Researcher: The target is bacterial mannose-6-phosphate isomerase: MIKRADEMVKEIKEQMRGGKGSVEILHIFKQEELKGKARLCAKITINPGCSIGLHQHDNEEEIFYVVKGKGTVDDNGTLSEVKAGDAILTGNGASHAVENTGDEPLEMIAIILLY

The starting nanobody, numbered sequentially, is: QVQLQESGGGLVQAGGSLRLSCAASGGIFRRYSMAWFRQAPGKAREFAAGILAYRGTTDYEDSVKGRFTISRDNAKNTMYLQMNSLKPEDTAVYYCAALRSFSSRYLRKPEEYDYWGKGTQVTVSS

Folding the sequences together gives this model.
């Protein structure tokens, strides 16, 4: 199956998980289109100064892969900078938050795998 | 829901010192950037000093730089403002405020702050 870019569903989340501003979620595949145990397969765009607030992943894990831009991540209590080519894995009760602390869009692939 | 309570205000002579405290409850304190804003009678609320979440990087308005020192004690969930060499123009209500952001981008912008204390009066006599 090939999904074309113009068939993908976009949503805008305001103050996502208690963050600042808005976050764009482009659903690459909807959950019902996936046969594997996943609930998210998306490209996330976070503009400068916008963020996903601190939240926990319990009984699941989330992969972020940074495609473009830079950001700052609270990785289960530790603050680290990330850039294009970096990956973040959060699961098994750990928490994370992501903020675009740069001046250009931050784009990440996001996949949530269910345990 | 974060709640903020200022203390340590009062009357002091010019050249004197005061230490303000801001006690926080209802959240994870280390994850908030914090600031002191002040409002003199008939004037707009202005940024005085700020301190970022986690690393504690500080920022100061030019008129207080070198005289005021902001600090935080994450173990006690408390932010402090040490005010030295006070001048009559420092007379104001001082507000502590908390911001859910890691970035200095919002630190000076009162409209971006999520939580505010009720304020404490500082009066500097000549």
């Amino acid at each position: 199956m090939i999904k074309r870019a113009d068939e993908m569903v976009k949503e805008i989340k305001e103050q996502m998980r208690g963050g600042k501003g808005s976050v764009e979620i482009l659903h690459i595949f909807k959950q019902e289109e996936l046969k594997g145990k996943a609930r998210l397969c998306a490209k996330i765009t976070i503009n400068p100064g916008c963020s996903i607030g601190l939240h926990q992943h319990d009984n699941e894990e989330e992969i972020f892969y940074v495609v473009k831009g830079k950001g700052t991540v609270d990785d289960n209590g530790t603050l680290s900078e990330v850039k294009a080519g970096d990956a973040i894995l959060t699961g098994n009760g750990a928490s994370h938050a992501v903020e675009n602390t740069g001046d250009e869009p931050l784009e990440m692939i996001a996949i949530i795998l269910l345990y | 829901q974060v709640q903020l309570q200022e203390s340590g205000g009062g009357l002091v002579q010019a050249g004197g010192s005061l230490r303000l405290s801001c006690a926080a409850s209802g959240g994870i304190f280390r994850r908030y950037s914090m600031a002191w804003f002040r409002q003199a009678p008939g004037k707009a609320r202005e940024f005085a000093a700020g301190i970022l979440a986690y690393r504690g990087t500080t920022d100061y308005e030019d008129s207080v730089k070198g005289r005021f020192t902001i600090s935080r004690d994450n173990a006690k969930n408390t932010m402090y403002l040490q005010m030295n060499s006070l001048k009559p123009e420092d007379t104001a209500v001082y507000y502590c405020a908390a911001l859910r952001s890691f970035s200095s981008r919002y630190l000076r912008k009162p409209e971006e702050y999520d939580y505010w204390g009720k304020g404490t009066q500082v009066t500097v006599s000549s």

Modeller: All structures and binding effects here come from prediction, not measurement.

Researcher: Tell me plainly whether R31N+Y106F helps or harms binding. Binder R31, in CDR1, lies against target L54 and forms a salt bridge with D74. Binder Y106, in CDR3, contacts target K20 and G49, hydrogen-bonding to the G49 backbone.

Modeller: It harms predicted binding greatly, and no reliable pose emerges. Losing the charge, the hydroxyl or both could be responsible. The starting design remains the reference.

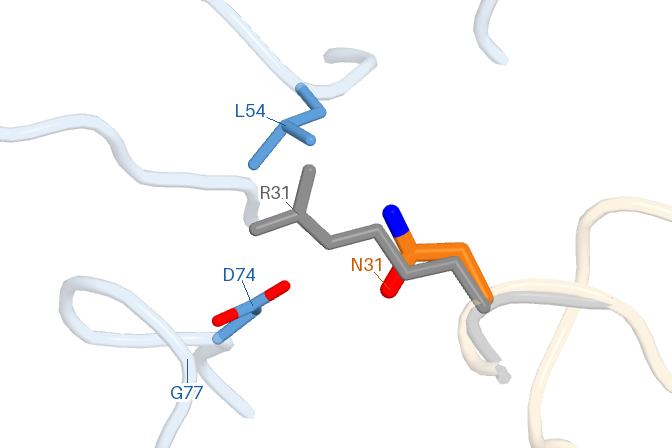
R31N overlaid on the earlier pose near target L54, D74 and G77, with the old side chain gray, the new orange and the target blue. Each close-up shows one of several predicted models, with close polar atoms joined by dashes; the discussion ignores those that don't recur across predictions.

Researcher: What consequence does Y54A have? This CDR2 tyrosine hydrogen-bonds to target D74 and rests on L79.

Modeller: Predicted binding becomes stronger, making this the reference. Alanine keeps the L79 contact without the hydrogen bond, so the ring may fit poorly here.

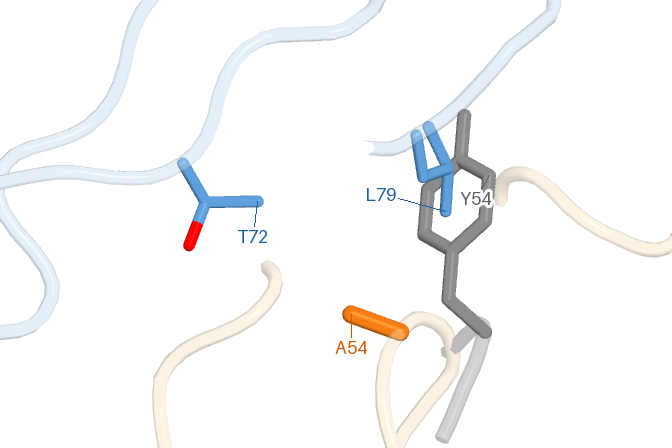
Y54A near target T72 and L79, with the old binder overlaid on the new pose.

Researcher: Assume R55G+R100Y+S104A is introduced. Binder R55, in CDR2, pairs with target E81. In CDR3, R100 grazes target K20 and S104 has no stable contact. Does binding drop?

Modeller: No, it's predicted to rise sharply, and we carry all three forward. G55 and A104 make no lasting contact, but Y100 lies against target L54, D74 and A97 and hydrogen-bonds to D74. That new patch probably contributes, though the mutations come together.

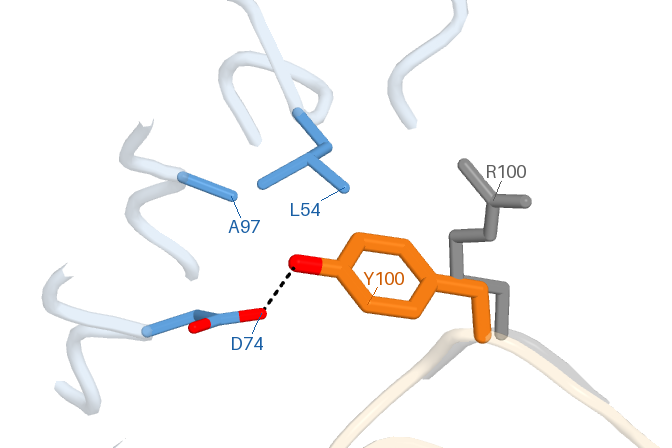
R100Y with target L54, D74 and A97.

Researcher: Would ordering R31Y+S103T+R105D give me a better binder? R31 pairs with target D74. In CDR3, S103 brushes target E99 and T101, while R105 contacts P48 and G49, bonds to the N100 and G102 backbones, and pairs with D103.

Modeller: No, a much worse one is predicted, with no dependable pose. Both arginines lose their charge pairing, and an aspartate at binder position 105 could repel target D103.

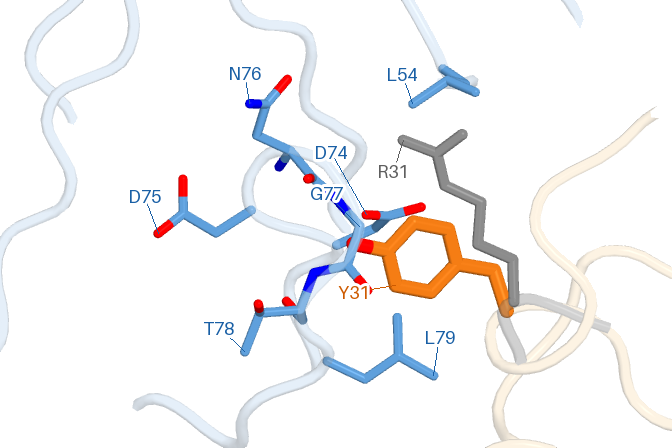
R31Y overlaid on the earlier pose near target L54, D74 and L79.

Researcher: Could Y100F boost binding? The tyrosine covers target L54, D74 and A97, with a hydrogen bond to D74.

Modeller: No, it reduces predicted binding. Phenylalanine keeps L54 and A97 but loses D74. Only the hydroxyl differs, so its bond to the carboxylate appears valuable.

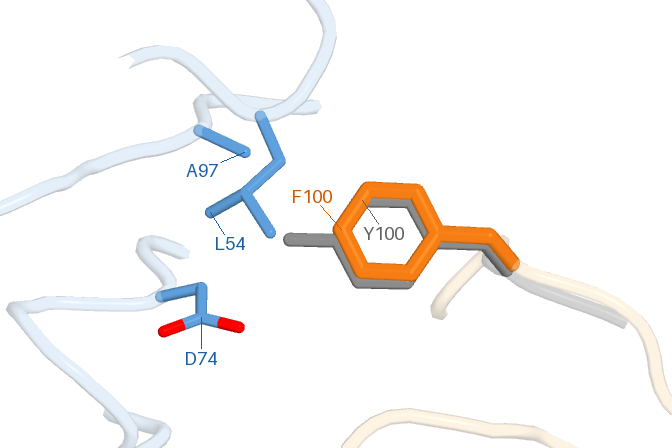
Y100F with target L54, D74 and A97.

Researcher: How does A54Y+Y100R affect recognition? Binder A54 touches target L79, and Y100 holds the patch around target D74.

Modeller: Predicted recognition suffers badly. Y54 regains its bond to D74, but R100 only skims target G18 and K20. D74 seems better served by a tyrosine at binder position 100 than at 54.

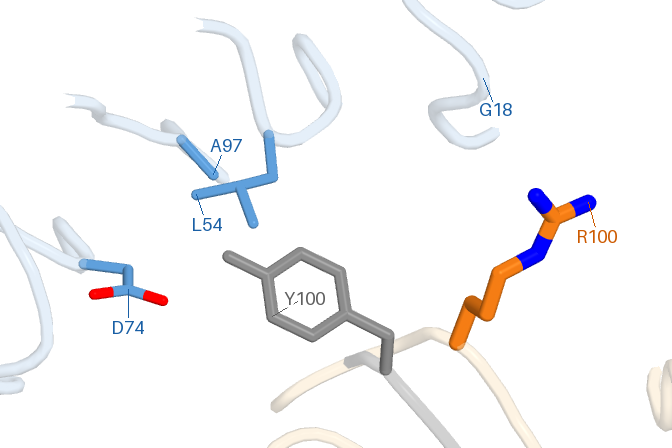
Y100R with target G18, L54, D74 and A97.

Researcher: Does F102Y help or harm? This CDR3 phenylalanine sits against target T72, D74, L79 and E99, with a backbone hydrogen bond to E99.

Modeller: It does considerable harm in the prediction. Tyrosine retains the other contacts but loses D74 and gains no hydrogen bond. The extra hydroxyl may be hard to accommodate.

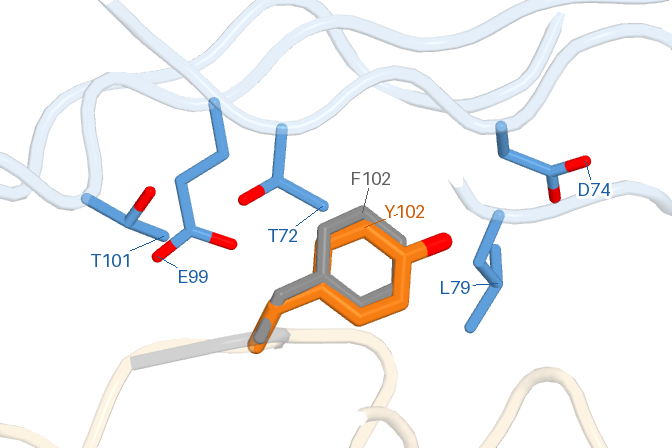
F102Y with target T72, D74, L79 and E99.

Researcher: What follows from R30A+A53M? Binder R30, in CDR1, hydrogen-bonds to the backbone of target G77. A53, in CDR2, just reaches target L79.

Modeller: Modelled binding becomes far weaker. M53 settles against L79, but A30 loses hold of the target. The missing hydrogen bond or methionine's bulk could be the cause.

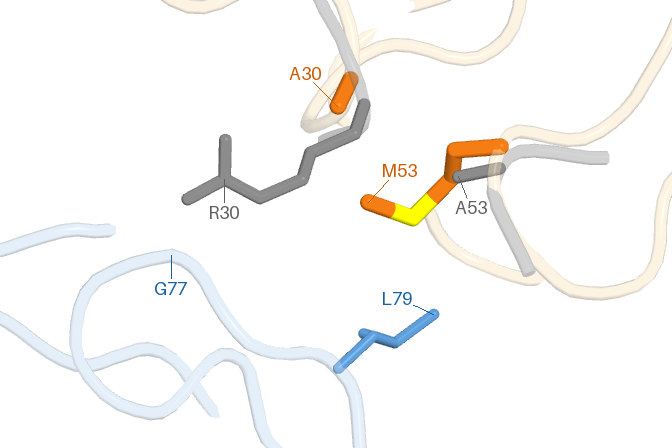
R30A and A53M with target G77 and L79.

Researcher: Suppose we introduce S101A+F102Y+R105I. Binder S101, in CDR3, hydrogen-bonds to target E99, F102 sits beside T72 and L79, and R105 pairs with D103. Does binding fall?

Modeller: Yes, it's predicted to fall. A101 loses its bond, Y102 again loses D74, and I105 merely grazes target G49. Binder S103 gains hydrogen bonds to E99, perhaps explaining why the loss is milder than with F102Y alone.

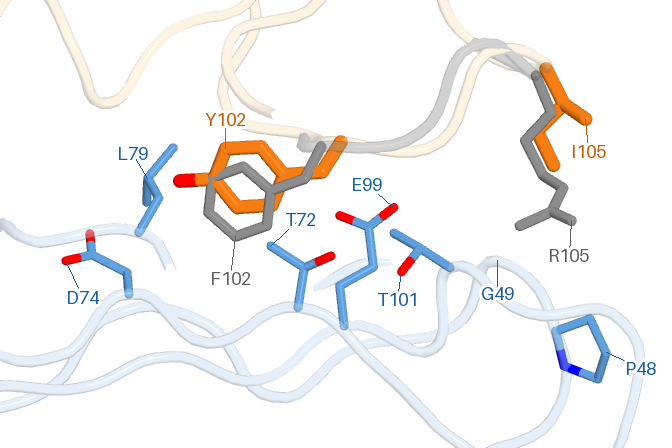
F102Y and R105I with target P48, G49, T72, L79 and E99.

Researcher: Would R30I+R31W+S101N be an upgrade? Those binder residues currently bond to target G77, D74 and E99, respectively.

Modeller: No, the prediction is much worse, without a trustworthy pose. Isoleucine cannot offer a side-chain hydrogen bond, nor tryptophan a salt bridge, but the individual effects are inseparable.

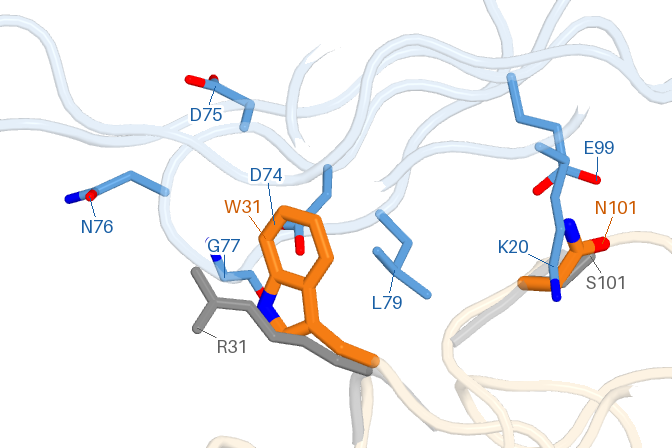
R31W and S101N overlaid on the earlier pose near target K20, D74 and E99.

Researcher: Could R31K+S103N strengthen binding? R31 leans on target L54 and D74 besides making its salt bridge, and S103 lightly touches target E99 and T101.

Modeller: No, expected binding is far weaker. K31 keeps the salt bridge but loses the packing. N103 contacts T101 and bonds to target E99 and the N100 backbone, while binder E112 loses its backbone bond to target K20. Charge alone may be insufficient at position 31, or N103 may disturb the loop.

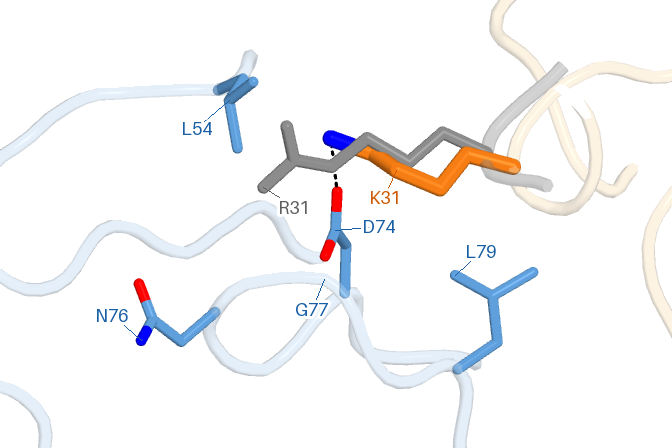
R31K with target L54, D74 and G77.

Researcher: Help me understand R30H, given that the arginine bonds to the backbone of target G77.

Modeller: Predicted recognition looks essentially the same, and the reference keeps R30. Histidine makes the same bond, suggesting that a hydrogen-bond donor matters more here than a full charge.

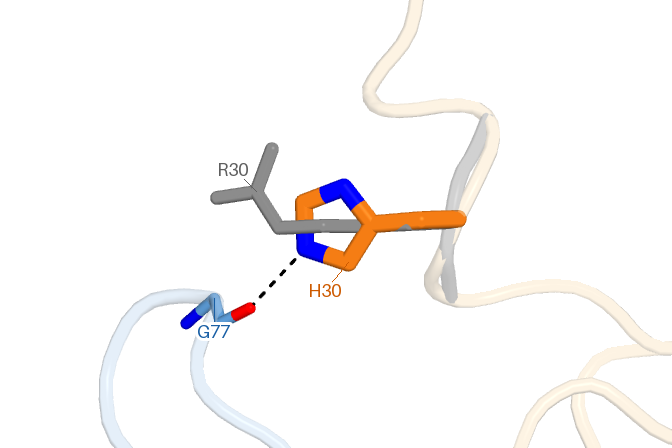
R30H with target G77.

Researcher: Is A54L+P110E helpful or harmful? Binder A54 touches target L79, while P110, in CDR3, has no persistent contact.

Modeller: It helps predicted binding and becomes the reference. Binder L54 reaches both L79 and S80 on the target strand, although E112 loses its backbone bond to target K20. E110 stays out of steady contact. Leucine plausibly fills the space better than alanine without tyrosine's ring, but P110E may also contribute.

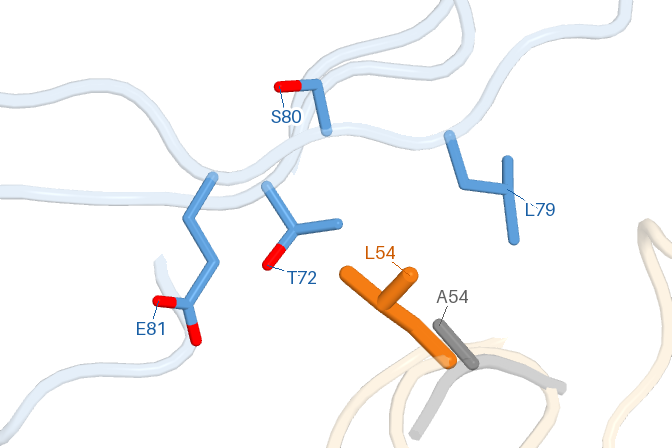
A54L with target T72, L79, S80 and E81.

Researcher: What does S101A+F102H do? Both binder residues hydrogen-bond to target E99, and F102 also rests on T72, D74 and L79.

Modeller: Computed binding weakens. A101 only brushes target K20 and E99. H102 keeps T72 and L79 but loses D74. Both H102 and binder S103 add bonds to E99, which apparently cannot replace serine's bond and phenylalanine's fit.

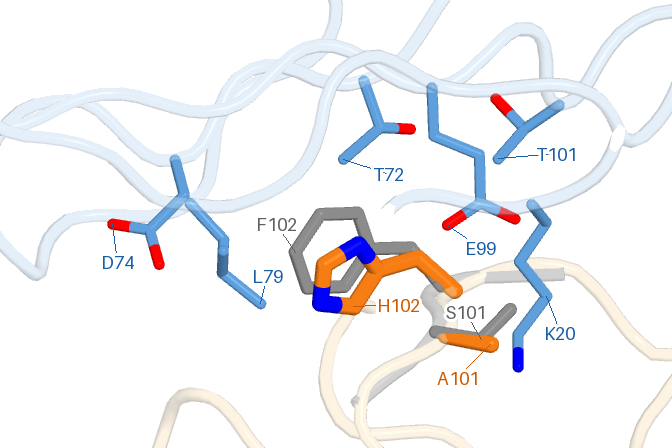
F102H and S101A with target K20, T72, L79 and E99.

Researcher: With R30L+S101E, replacing the binder's hydrogen-bond partners for target G77 and E99, does binding drop?

Modeller: Yes, a drop is predicted. L30 only skims target G77 and L79. E101 contacts target K20 but brings its negative charge close to E99. Repulsion and lost bonds probably outweigh a new backbone bond from binder S103 to E99.

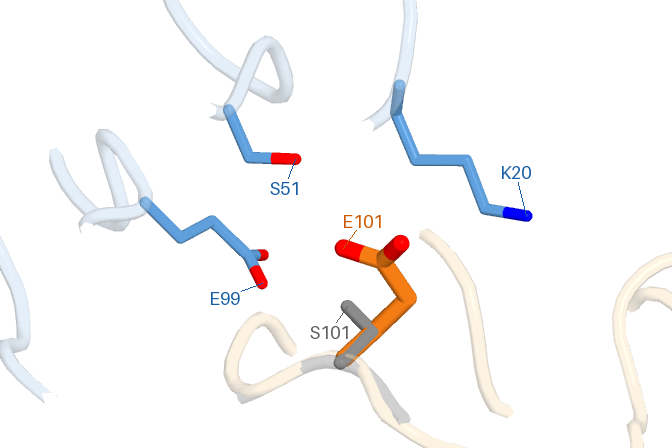
S101E with target K20, S51 and E99.

Researcher: Would S101Y+S103F make a better binder? S101 bonds to target E99, and S103 sits at the edge of E99 and T101.

Modeller: No, a far poorer one is expected, and its placement is uncertain. Two aromatic rings may crowd the loop where small serines fit.

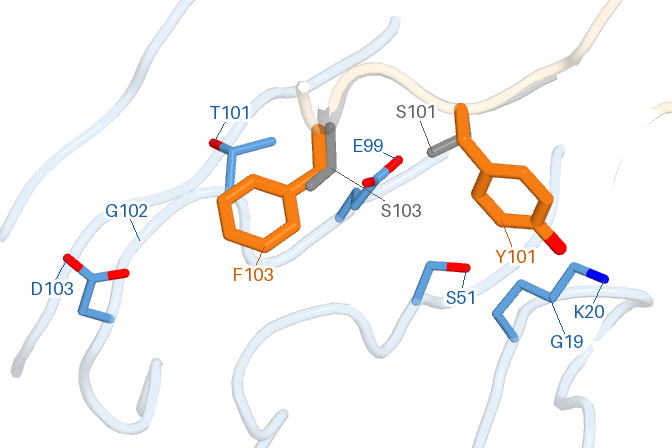
S101Y and S103F with target K20, E99 and T101.

Researcher: Might L54D+F102H+Y106D improve binding? Binder L54 and F102 both lie against target L79, and Y106 against target K20 and G49.

Modeller: No, predicted binding falls steeply, with no convincing pose. Polar and acidic groups replace much of the nonpolar contact surface, probably a poor trade on a site that already carries several acids.

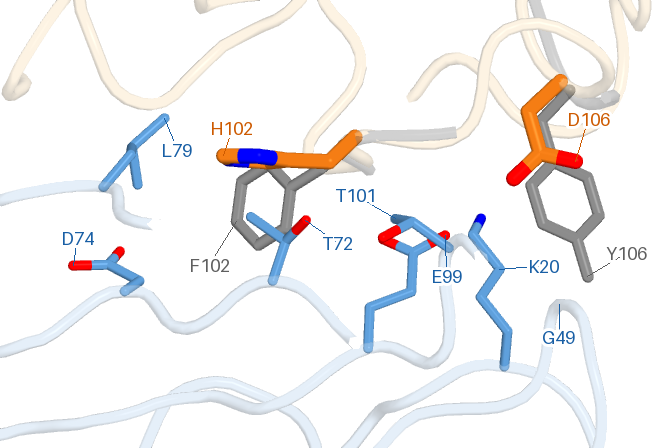
F102H and Y106D overlaid on the earlier pose near target K20, G49, L79 and E99.

Researcher: How would Y100N+S103N change recognition? Y100 covers target L54, D74 and A97, while S103 grazes target E99 and T101.

Modeller: It suffers greatly in the model. Binder N100 leaves that patch and bonds to the backbone of target G18. N103 contacts T101, and binder R105 loses its bond to the backbone of target N100. Asparagine seems too small to stand in for tyrosine.

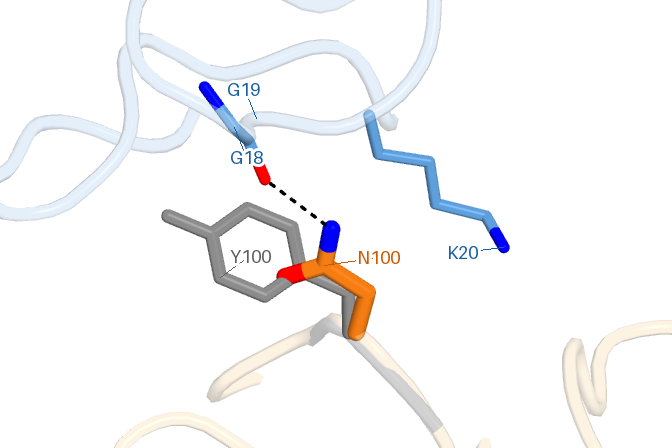
Y100N near target G18, G19 and K20, with the old binder overlaid on the new pose.

Researcher: Which design is best overall?

Modeller: The one carrying Y54L+R55G+R100Y+S104A+P110E, which has a confidently modelled interface and far better predicted binding than the start: QVQLQESGGGLVQAGGSLRLSCAASGGIFRRYSMAWFRQAPGKAREFAAGILALGGTTDYEDSVKGRFTISRDNAKNTMYLQMNSLKPEDTAVYYCAALYSFSARYLRKEEEYDYWGKGTQVTVSS

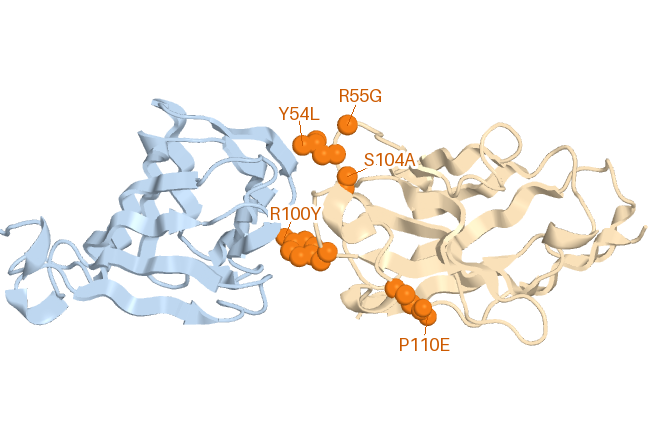
The final complex, with the target pale blue, the binder pale orange and the changed side chains as orange spheres.

Researcher: What does this target want from a binder?

Modeller: The predictions favor surrounding target D74 with binder R31 for charge and packing, Y100 for its ring and hydroxyl, and F102 for an unsubstituted ring that also reaches target L79. Binder position 54 suits a nonpolar side chain such as leucine, and position 30 a donor for the target's G77 backbone, either arginine or histidine.

They also favor keeping binder S101 small and bonded to target E99, R105 paired with D103, Y106 against G49 and K20, and E112 paired with K20. Support for those is less direct, since none is mutated alone. They argue against tyrosine at binder positions 54 and 102, bulky rings at 101 and 103 together, and acids facing target E99 or D103.